# Swapping nanobody residues against nucleoside 2-deoxyribosyltransferase

The target was nucleoside 2-deoxyribosyltransferase from a Caldilineaceae bacterium.

Target sequence: MPMQNIAICGSMTFIEQMRALCNELEAKGHRVFLPQDDEFDYQMRNAEAQIARKQKYIDDHLTKIRMSDAVLIANYDKHGVAGYIGPNTLMEMAFAYALGKEIWLLHAPGAQACQVEVLGLQPTVLEGFLQHLPNK

Starting nanobody, numbered sequentially along its chain: QVQLVETGGGLVQPGGSLRLSCTASGFIVSLYRMTWYRQAPGKQRELVAVIYGRFARTNYTDSVRGRFTISRDNTKNMVYLQMNSLKPEDTAVYYCNVGSSDSWGQGTQVTVSS

In silico complex, binder last:
């Protein structure tokens, strides 16, 4: 099967890079789900409202991952960390793991608090080049 | 330091079988796309088999499909190539590789003599 459904996961600070990944994957015949830019927390000062928004964010991303064959983790460098993985991305990796999805990790994760957890979720490290992804 | 050591080659008659082993150190094989290549004298190195992903997906070049099987053992950090129904045209030096690295081991010679 040449087409796969792929959910791209990563910090929204990488949105330009994630769009480029999307274009490359679509050129290879894949269907791609990009992260939504409907962020919340800089406008909210109420902890209850922030928690409710997070609940919806989590459910929406879980739905995207359920619809996918694989997730692609766009873990570019951030905060001086090579291959940065934030809390939201780690949750999405765990969802993919639990749902039996392939996990493609764009870069090897450098030293960071969740490095062992990231590698324990059994990703395939792509070394930054999409040519290692199978077209099938 | 990434190292790949191929073993298990030898001389075998047509129709015979061999199992090649690739011992990996410096990385975890299950986290990377792992590939067997071969190079016959005077020819370019060619892809033979690939294994990748947490579900151990595989693919093969057409000339070996149905005869060769790539597998891995994550507890031993090893990759294997089971070669059955060997033909003289399978004669080559066999190499394993990680993520299309430019770093190659010495390989292991497979010779199928008629």
């Amino acid at each position: 099967m040449p087409m796969q459904n792929i959910a791209i996961c990563g910090s929204m600070t990488f949105i330009e890079q994630m769009r480029a990944l999307c274009n490359e994957l679509e050129a290879k015949g894949h269907r791609v789900f990009l992260p939504q830019d409907d962020e919340f927390d800089y406008q909210m000062r109420n902890a209850e409202a922030q928690i409710a928004r997070k609940q919806k964010y989590i459910d929406d991303h879980l739905t995207k991952i359920r619809m996918s064959d694989a997730v692609l983790i766009a873990n570019y460098d951030k905060h001086g960390v090579a291959g940065y993985i934030g809390p939201n991305t780690l949750m999405e990796m765990a969802f993919a793991y639990a749902l039996g999805k392939e996990i493609w990790l764009l870069h090897a994760p450098g030293a960071q608090a969740c490095q062992v957890e990231v590698l324990g979720l059994q990703p395939t490290v792509l070394e930054g080049f999409l040519q290692h992804l199978p077209n099938k | 330091q990434v190292q790949l050591v191929e073993t298990g080659g030898g001389l075998v008659q047509p129709g015979g079988s061999l199992r090649l082993s690739c011992t990996a150190s410096g990385f975890i094989v299950s986290l990377y796309r792992m590939t067997w290549y071969r190079q016959a004298p005077g020819k370019q190195r060619e892809l033979v088999a690939v294994i990748y992903g947490r579900f151990a997906r595989t693919n093969y070049t057409d000339s070996v499909r149905g005869r060769f099987t790539i597998s891995r053992d994550n507890t031993k950090n090893m990759v294997y190539l089971q070669m059955n129904s060997l033909k003289p045209e399978d004669t080559a030096v066999y190499y394993c590789n990680v993520g299309s690295s430019d770093s190659w081991g010495q390989g292991t010679q497979v010779t199928v003599s008629s």

Every structure and outcome here came from a computed prediction of the interface, not from measurement.

## Round 1: Tyr32Leu + Tyr52Leu + Arg54Asn

Tyr32Leu + Tyr52Leu + Arg54Asn ranked far worse than the starting design, which remained the template for further swaps. Binder Tyr32 had rested on target Val125 and Glu127, and binder Tyr52 on target Trp104 and Pro134. Binder Arg54 had hydrogen-bonded to the target backbone at Tyr97 and Lys101, a reach asparagine probably lacked. The variant could not be placed reliably, and no single swap could be blamed.

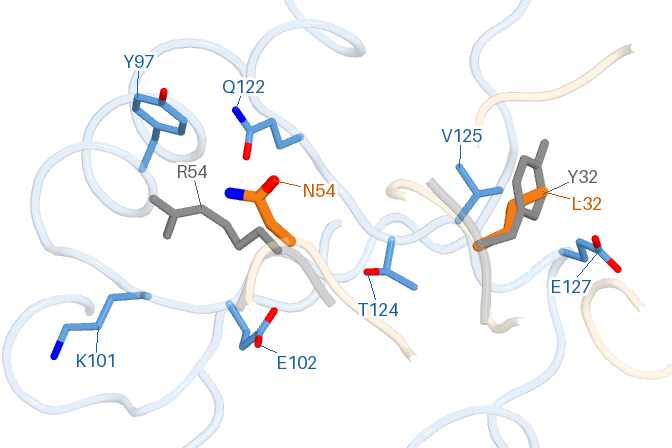
Arg54Asn and Tyr32Leu overlaid on the template's pose, with old side chains gray, new ones orange, and target residues including Tyr97, Lys101 and Val125 blue. The close-ups each come from a single predicted structure, whose polar contacts are dashed; some don't hold up in repeat predictions, and the text doesn't count them.

## Round 2: Ser30Thr + Arg57Ala + Ser100Leu

Ser30Thr + Arg57Ala + Ser100Leu was computed to be favorable and became the template. In the binder's CDR3, Ser100 had only grazed target His132, whereas the larger leucine lay against both Gln131 and His132. Binder residue 30 still just brushed target Pro123, and Arg57Ala removed a salt bridge to target Glu102. The added packing may have helped, although its contribution was not isolated.

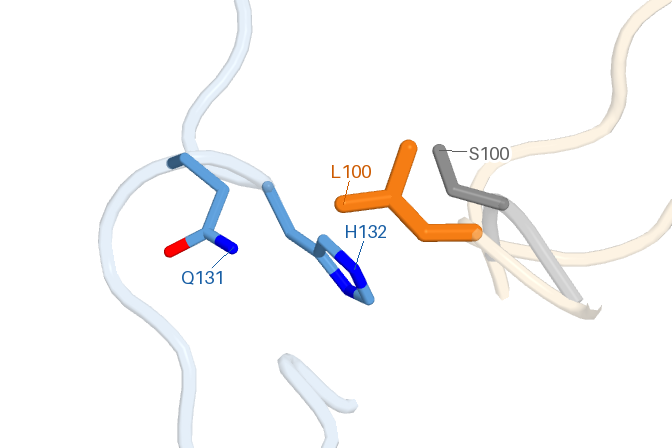
Ser100Leu beside target Gln131 and His132.

## Round 3: Tyr52Trp + Phe55Val + Val98Ile

Tyr52Trp + Phe55Val + Val98Ile ranked far worse and gave no dependable binding geometry. Binder Tyr52 had touched target Pro134, binder Phe55 had covered target Gly100 and Glu102, and binder Val98 had made no lasting contact. Extra bulk at 52 or the missing ring at 55 could have spoiled the fit of CDR2.

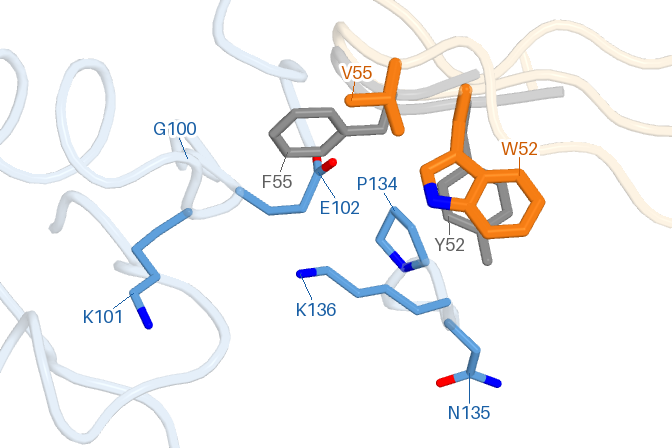
Tyr52Trp and Phe55Val near target Gly100, Glu102 and Pro134.

## Round 4: Tyr52Ile

Tyr52Ile ranked far better and was carried forward. Where tyrosine had met only target Pro134, isoleucine also reached Thr124 and Leu133, suggesting that a compact, branched hydrocarbon suited this largely nonpolar patch. Other binder residues gained too: Arg33 settled against target His132 and hydrogen-bonded to its backbone, while Phe55 added contact with target Lys101.

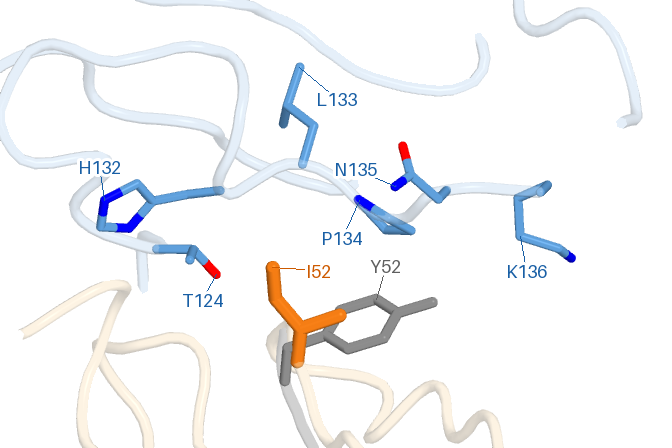
Tyr52Ile with target Thr124, Leu133 and Pro134.

## Round 5: Gly99Ser

Gly99Ser was computed to be strongly unfavorable. Serine, like glycine, only skimmed target Glu127 and His132. However, binder Leu100 traded target Gln131 and His132 for Glu127, and binder Leu31 lost target Leu119. Glycine permits backbone shapes that other residues resist, so the swap may have distorted CDR3.

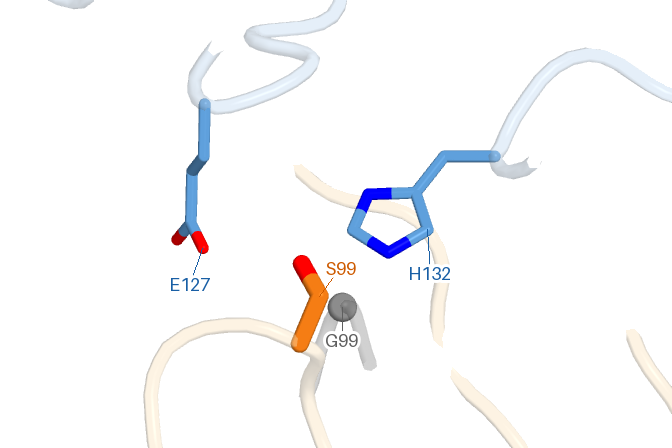
Gly99Ser near target Glu127 and His132.

## Round 6: Arg33Pro

With Arg33Pro, the design ranked worse. Proline gave up arginine's packing and hydrogen bond at target His132 and instead met Thr124 and Phe129. Binder Thr35, Val50 and Leu100 also gathered on that phenylalanine, but binder Leu31, Tyr32 and Leu100 lost target Gln122, Glu127 and Gln131, respectively. The new nonpolar contacts apparently did not repay those losses.

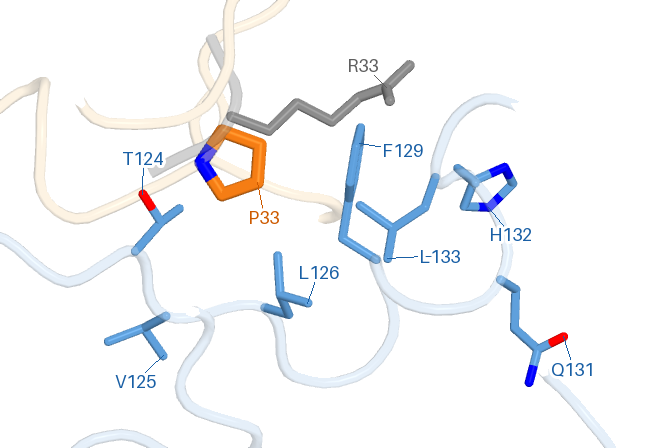
Arg33Pro among target Thr124, Phe129 and His132.

## Round 7: Leu100Thr

Leu100Thr ranked about level with the template, which kept leucine. Instead of lying on target Gln131 and His132, threonine contacted Glu127, Phe129 and His132, hydrogen-bonding to Glu127 through both backbone and hydroxyl. Binder Arg33 lost its bond to the target His132 backbone, so gains and losses may have cancelled.

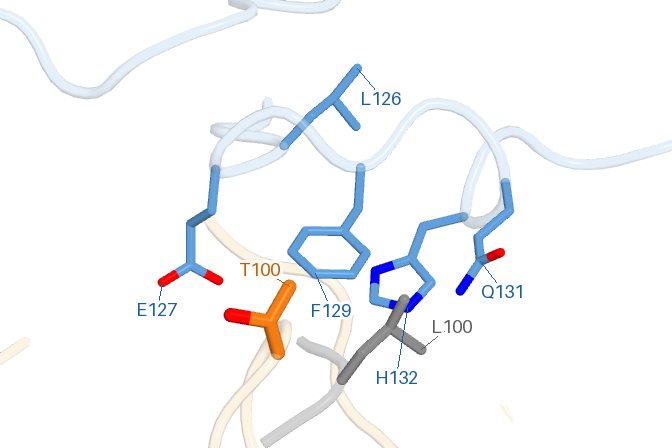
Leu100Thr with target Glu127, Phe129 and His132.

## Round 8: Tyr32Asp

Tyr32Asp alone was computed to be highly unfavorable, leaving no trustworthy pose. The binder's ring had lain across target Val125 and Glu127. Aspartate offered much less packing surface and would have brought a negative charge near that glutamate, either of which could explain the result.

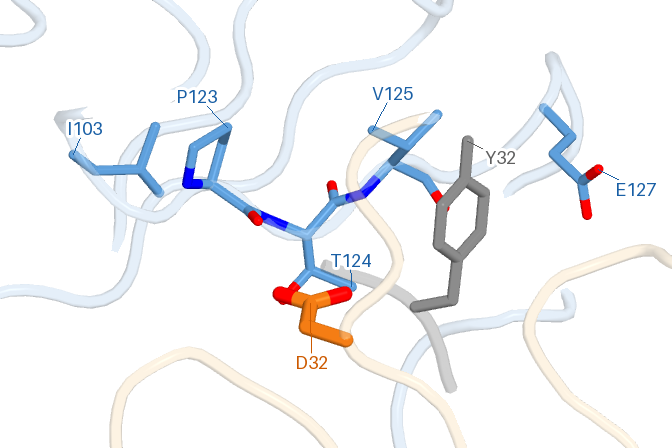
Tyr32Asp overlaid on the template's pose near target Val125 and Glu127.

## Round 9: Arg54Asn + Phe55Gln + Leu100His

Arg54Asn + Phe55Gln + Leu100His ranked far worse, and the binder's placement became uncertain. In the template, binder Arg54 had hydrogen-bonded with target Tyr97, Lys101 and Glu102, while binder Phe55 covered target Gly100 through Glu102. Shortening one and making the other polar plausibly undermined CDR2. Any effect of histidine on the packing against target Gln131 and His132 could not be separated out.

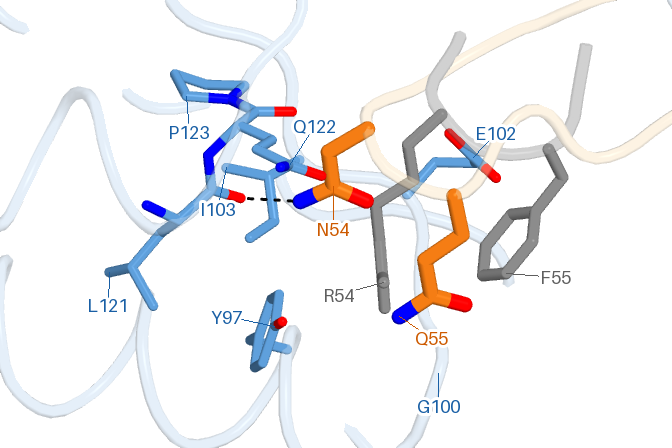
Arg54Asn and Phe55Gln near target Tyr97, Gly100 and Glu102.

## Round 10: Tyr32Val + Arg54Ile + Leu100Thr

Tyr32Val + Arg54Ile + Leu100Thr was computed to be very unfavorable, with no convincing complex. Because Leu100Thr had been neutral alone, suspicion fell on the other swaps. Valine lacked the ring that had spanned target Val125 and Glu127, and isoleucine's side chain could not donate arginine's hydrogen bonds to the target backbone.

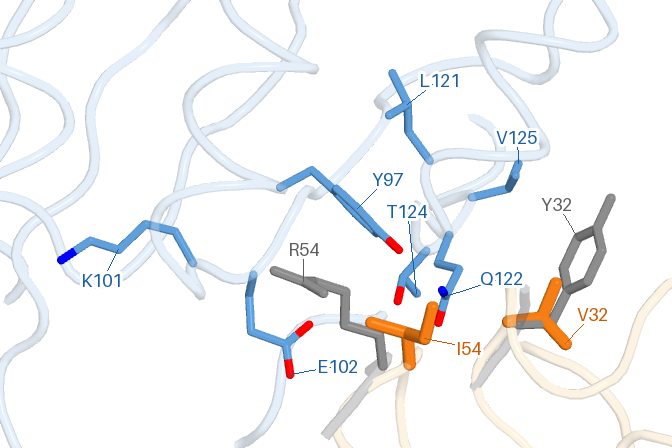
Arg54Ile and Tyr32Val overlaid on the template's pose near target Tyr97, Lys101 and Val125.

## Round 11: Leu31Ile + Gly53Asn + Phe55Tyr

Leu31Ile + Gly53Asn + Phe55Tyr ranked far worse and could not be positioned with confidence. Binder Leu31 had nestled against target Leu119, Gln122 and Pro123, pairing its backbone with that of Val125. Binder Gly53 had lightly touched target Glu102 and Thr124. Altered branching at 31, a side chain at 53 or a hydroxyl at 55 might each have disturbed a close fit.

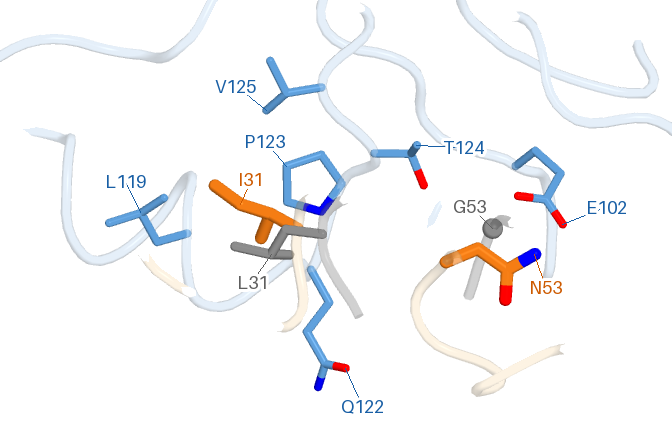
Leu31Ile and Gly53Asn with target Glu102, Leu119 and Thr124.

## Round 12: Leu31Pro + Arg54Gln + Phe55His

Together, Leu31Pro + Arg54Gln + Phe55His ranked far worse, yielding no reliable pose. Proline has no backbone amide hydrogen and restricts loop shape, which may have disrupted the pairing with target Val125. The accompanying swaps also shortened the side chain reaching target Tyr97 and put a more polar ring where phenylalanine had covered target Gly100.

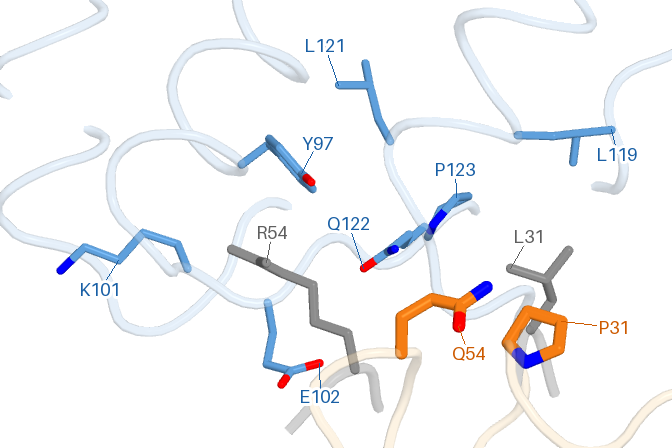
Arg54Gln and Leu31Pro near target Tyr97, Leu119 and Gln122.

## Round 13: Gly53Tyr

Gly53Tyr was computed to be strongly unfavorable. Where glycine had made only glancing contact, tyrosine pressed against target Glu102, Trp104, Thr124, Leu133 and Pro134. Yet target Lys101 lost both its backbone hydrogen bond from binder Arg54 and its contact with binder Phe55. The bulky ring probably displaced its neighbours, costing more than it added.

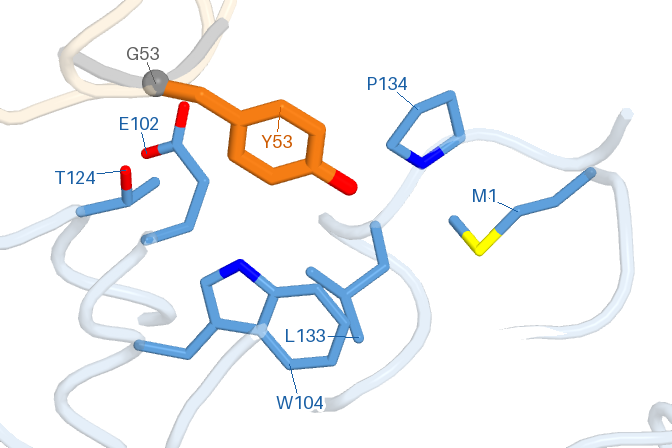
Gly53Tyr among target Glu102, Trp104, Thr124 and Pro134.

## Round 14: Leu100Arg

Leu100Arg left the ranking essentially unchanged and was not kept. Arginine exchanged leucine's target partners, Gln131 and His132, for Glu127 and Phe129, with hydrogen bonds to Glu127. Binder Arg33 switched its bond from the backbone of target His132 to the side chain. Position 100 seemed able to accommodate quite different chemistries.

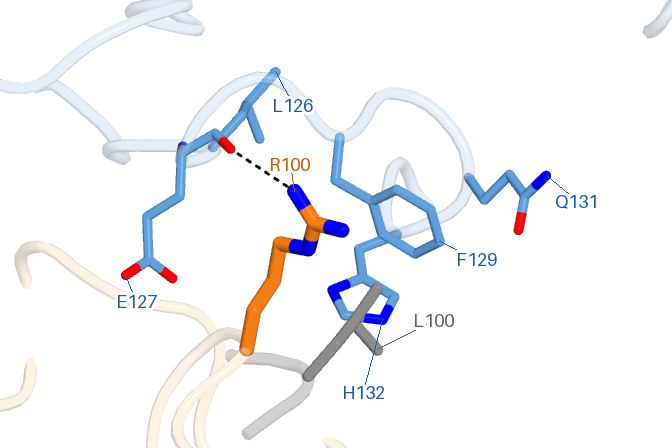
Leu100Arg beside target Glu127, Phe129 and His132.

## Round 15: Leu31Ala + Gly53Leu + Leu100Gly

Leu31Ala + Gly53Leu + Leu100Gly ranked far worse, with no well-defined placement. Two swaps stripped away side chains that had met the target around Leu119 and His132. The third added bulk at binder position 53, where tyrosine had already fared poorly. Lost packing and crowding could both have contributed.

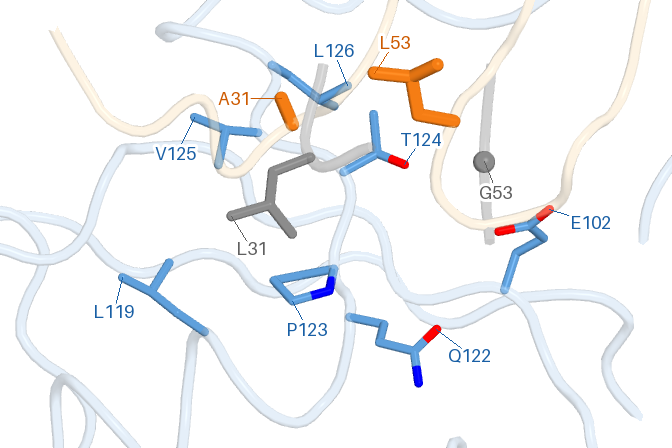
Leu31Ala and Gly53Leu overlaid on the template's pose near target Glu102, Leu119 and Thr124.

## Round 16: Ile52Gln + Phe55Arg + Gly99Arg

Ile52Gln + Phe55Arg + Gly99Arg was computed to be highly unfavorable. The new residues hydrogen-bonded to the target backbone at His132, Gly100 and Glu127, respectively. However, binder position 52 lost target Thr124 and Leu133, the packing at 55 vanished, and binder Leu31 left target Leu119. New polar bonds apparently could not replace the earlier close fit.

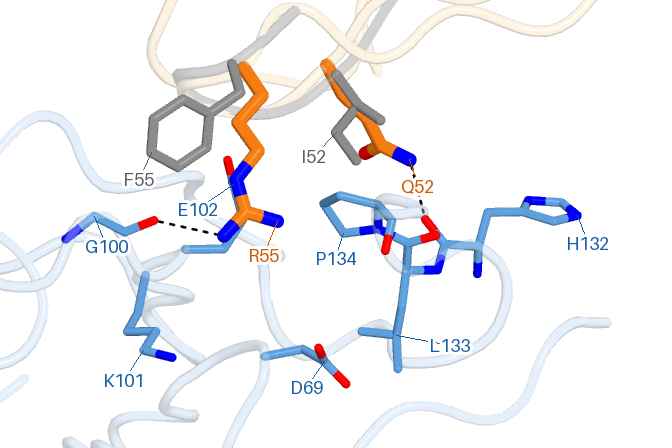
Ile52Gln and Phe55Arg with target Gly100, His132 and Pro134.

## Round 17: Ile52Val

Ile52Val ranked worse than the template. One carbon smaller, valine kept target Pro134 but no longer reached Thr124 or Leu133, and binder Arg33 lost its bond to the target His132 backbone. This suggested that the patch required a particular size as well as nonpolar character.

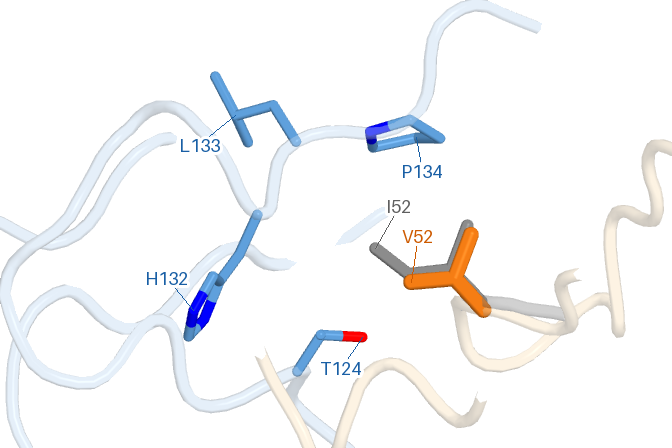
Ile52Val near target Thr124, Leu133 and Pro134.

## Ser30Thr + Tyr52Ile + Arg57Ala + Ser100Leu

The best design combined the swaps from rounds 2 and 4. It ranked far better than the start, and its interface was confidently predicted.

Final sequence: QVQLVETGGGLVQPGGSLRLSCTASGFIVTLYRMTWYRQAPGKQRELVAVIIGRFAATNYTDSVRGRFTISRDNTKNMVYLQMNSLKPEDTAVYYCNVGLSDSWGQGTQVTVSS

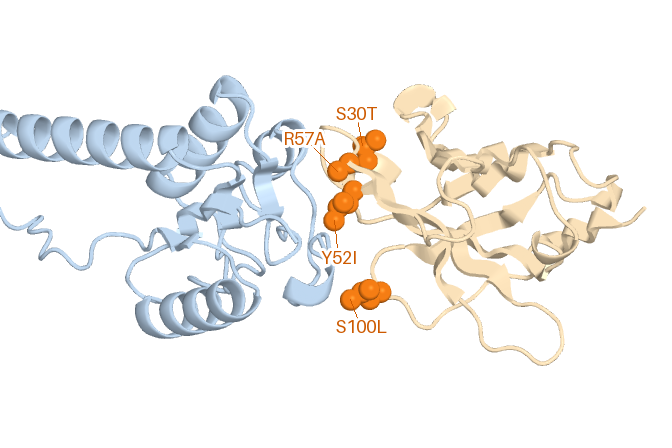
The final complex, with the target pale blue, the binder pale orange and side chains differing from the start as orange spheres.

In the binder's CDR1, the predictions favored Leu31 against target Leu119, the Tyr32 ring over target Val125 and Glu127, and Arg33 at target His132. In CDR2, they favored isoleucine at 52 over tyrosine or valine, followed by Gly53, a long hydrogen-bond donor in Arg54 and a nonpolar ring in Phe55. Support for Leu31, Arg54 and Phe55 was less direct, since they changed only in combinations. In CDR3, position 100 accepted leucine, threonine or arginine about equally.

The predictions disfavored replacing binder Gly53 or Gly99, placing aspartate at 32 or proline at 33, and adding contacts at the expense of the close CDR1 and CDR2 fit.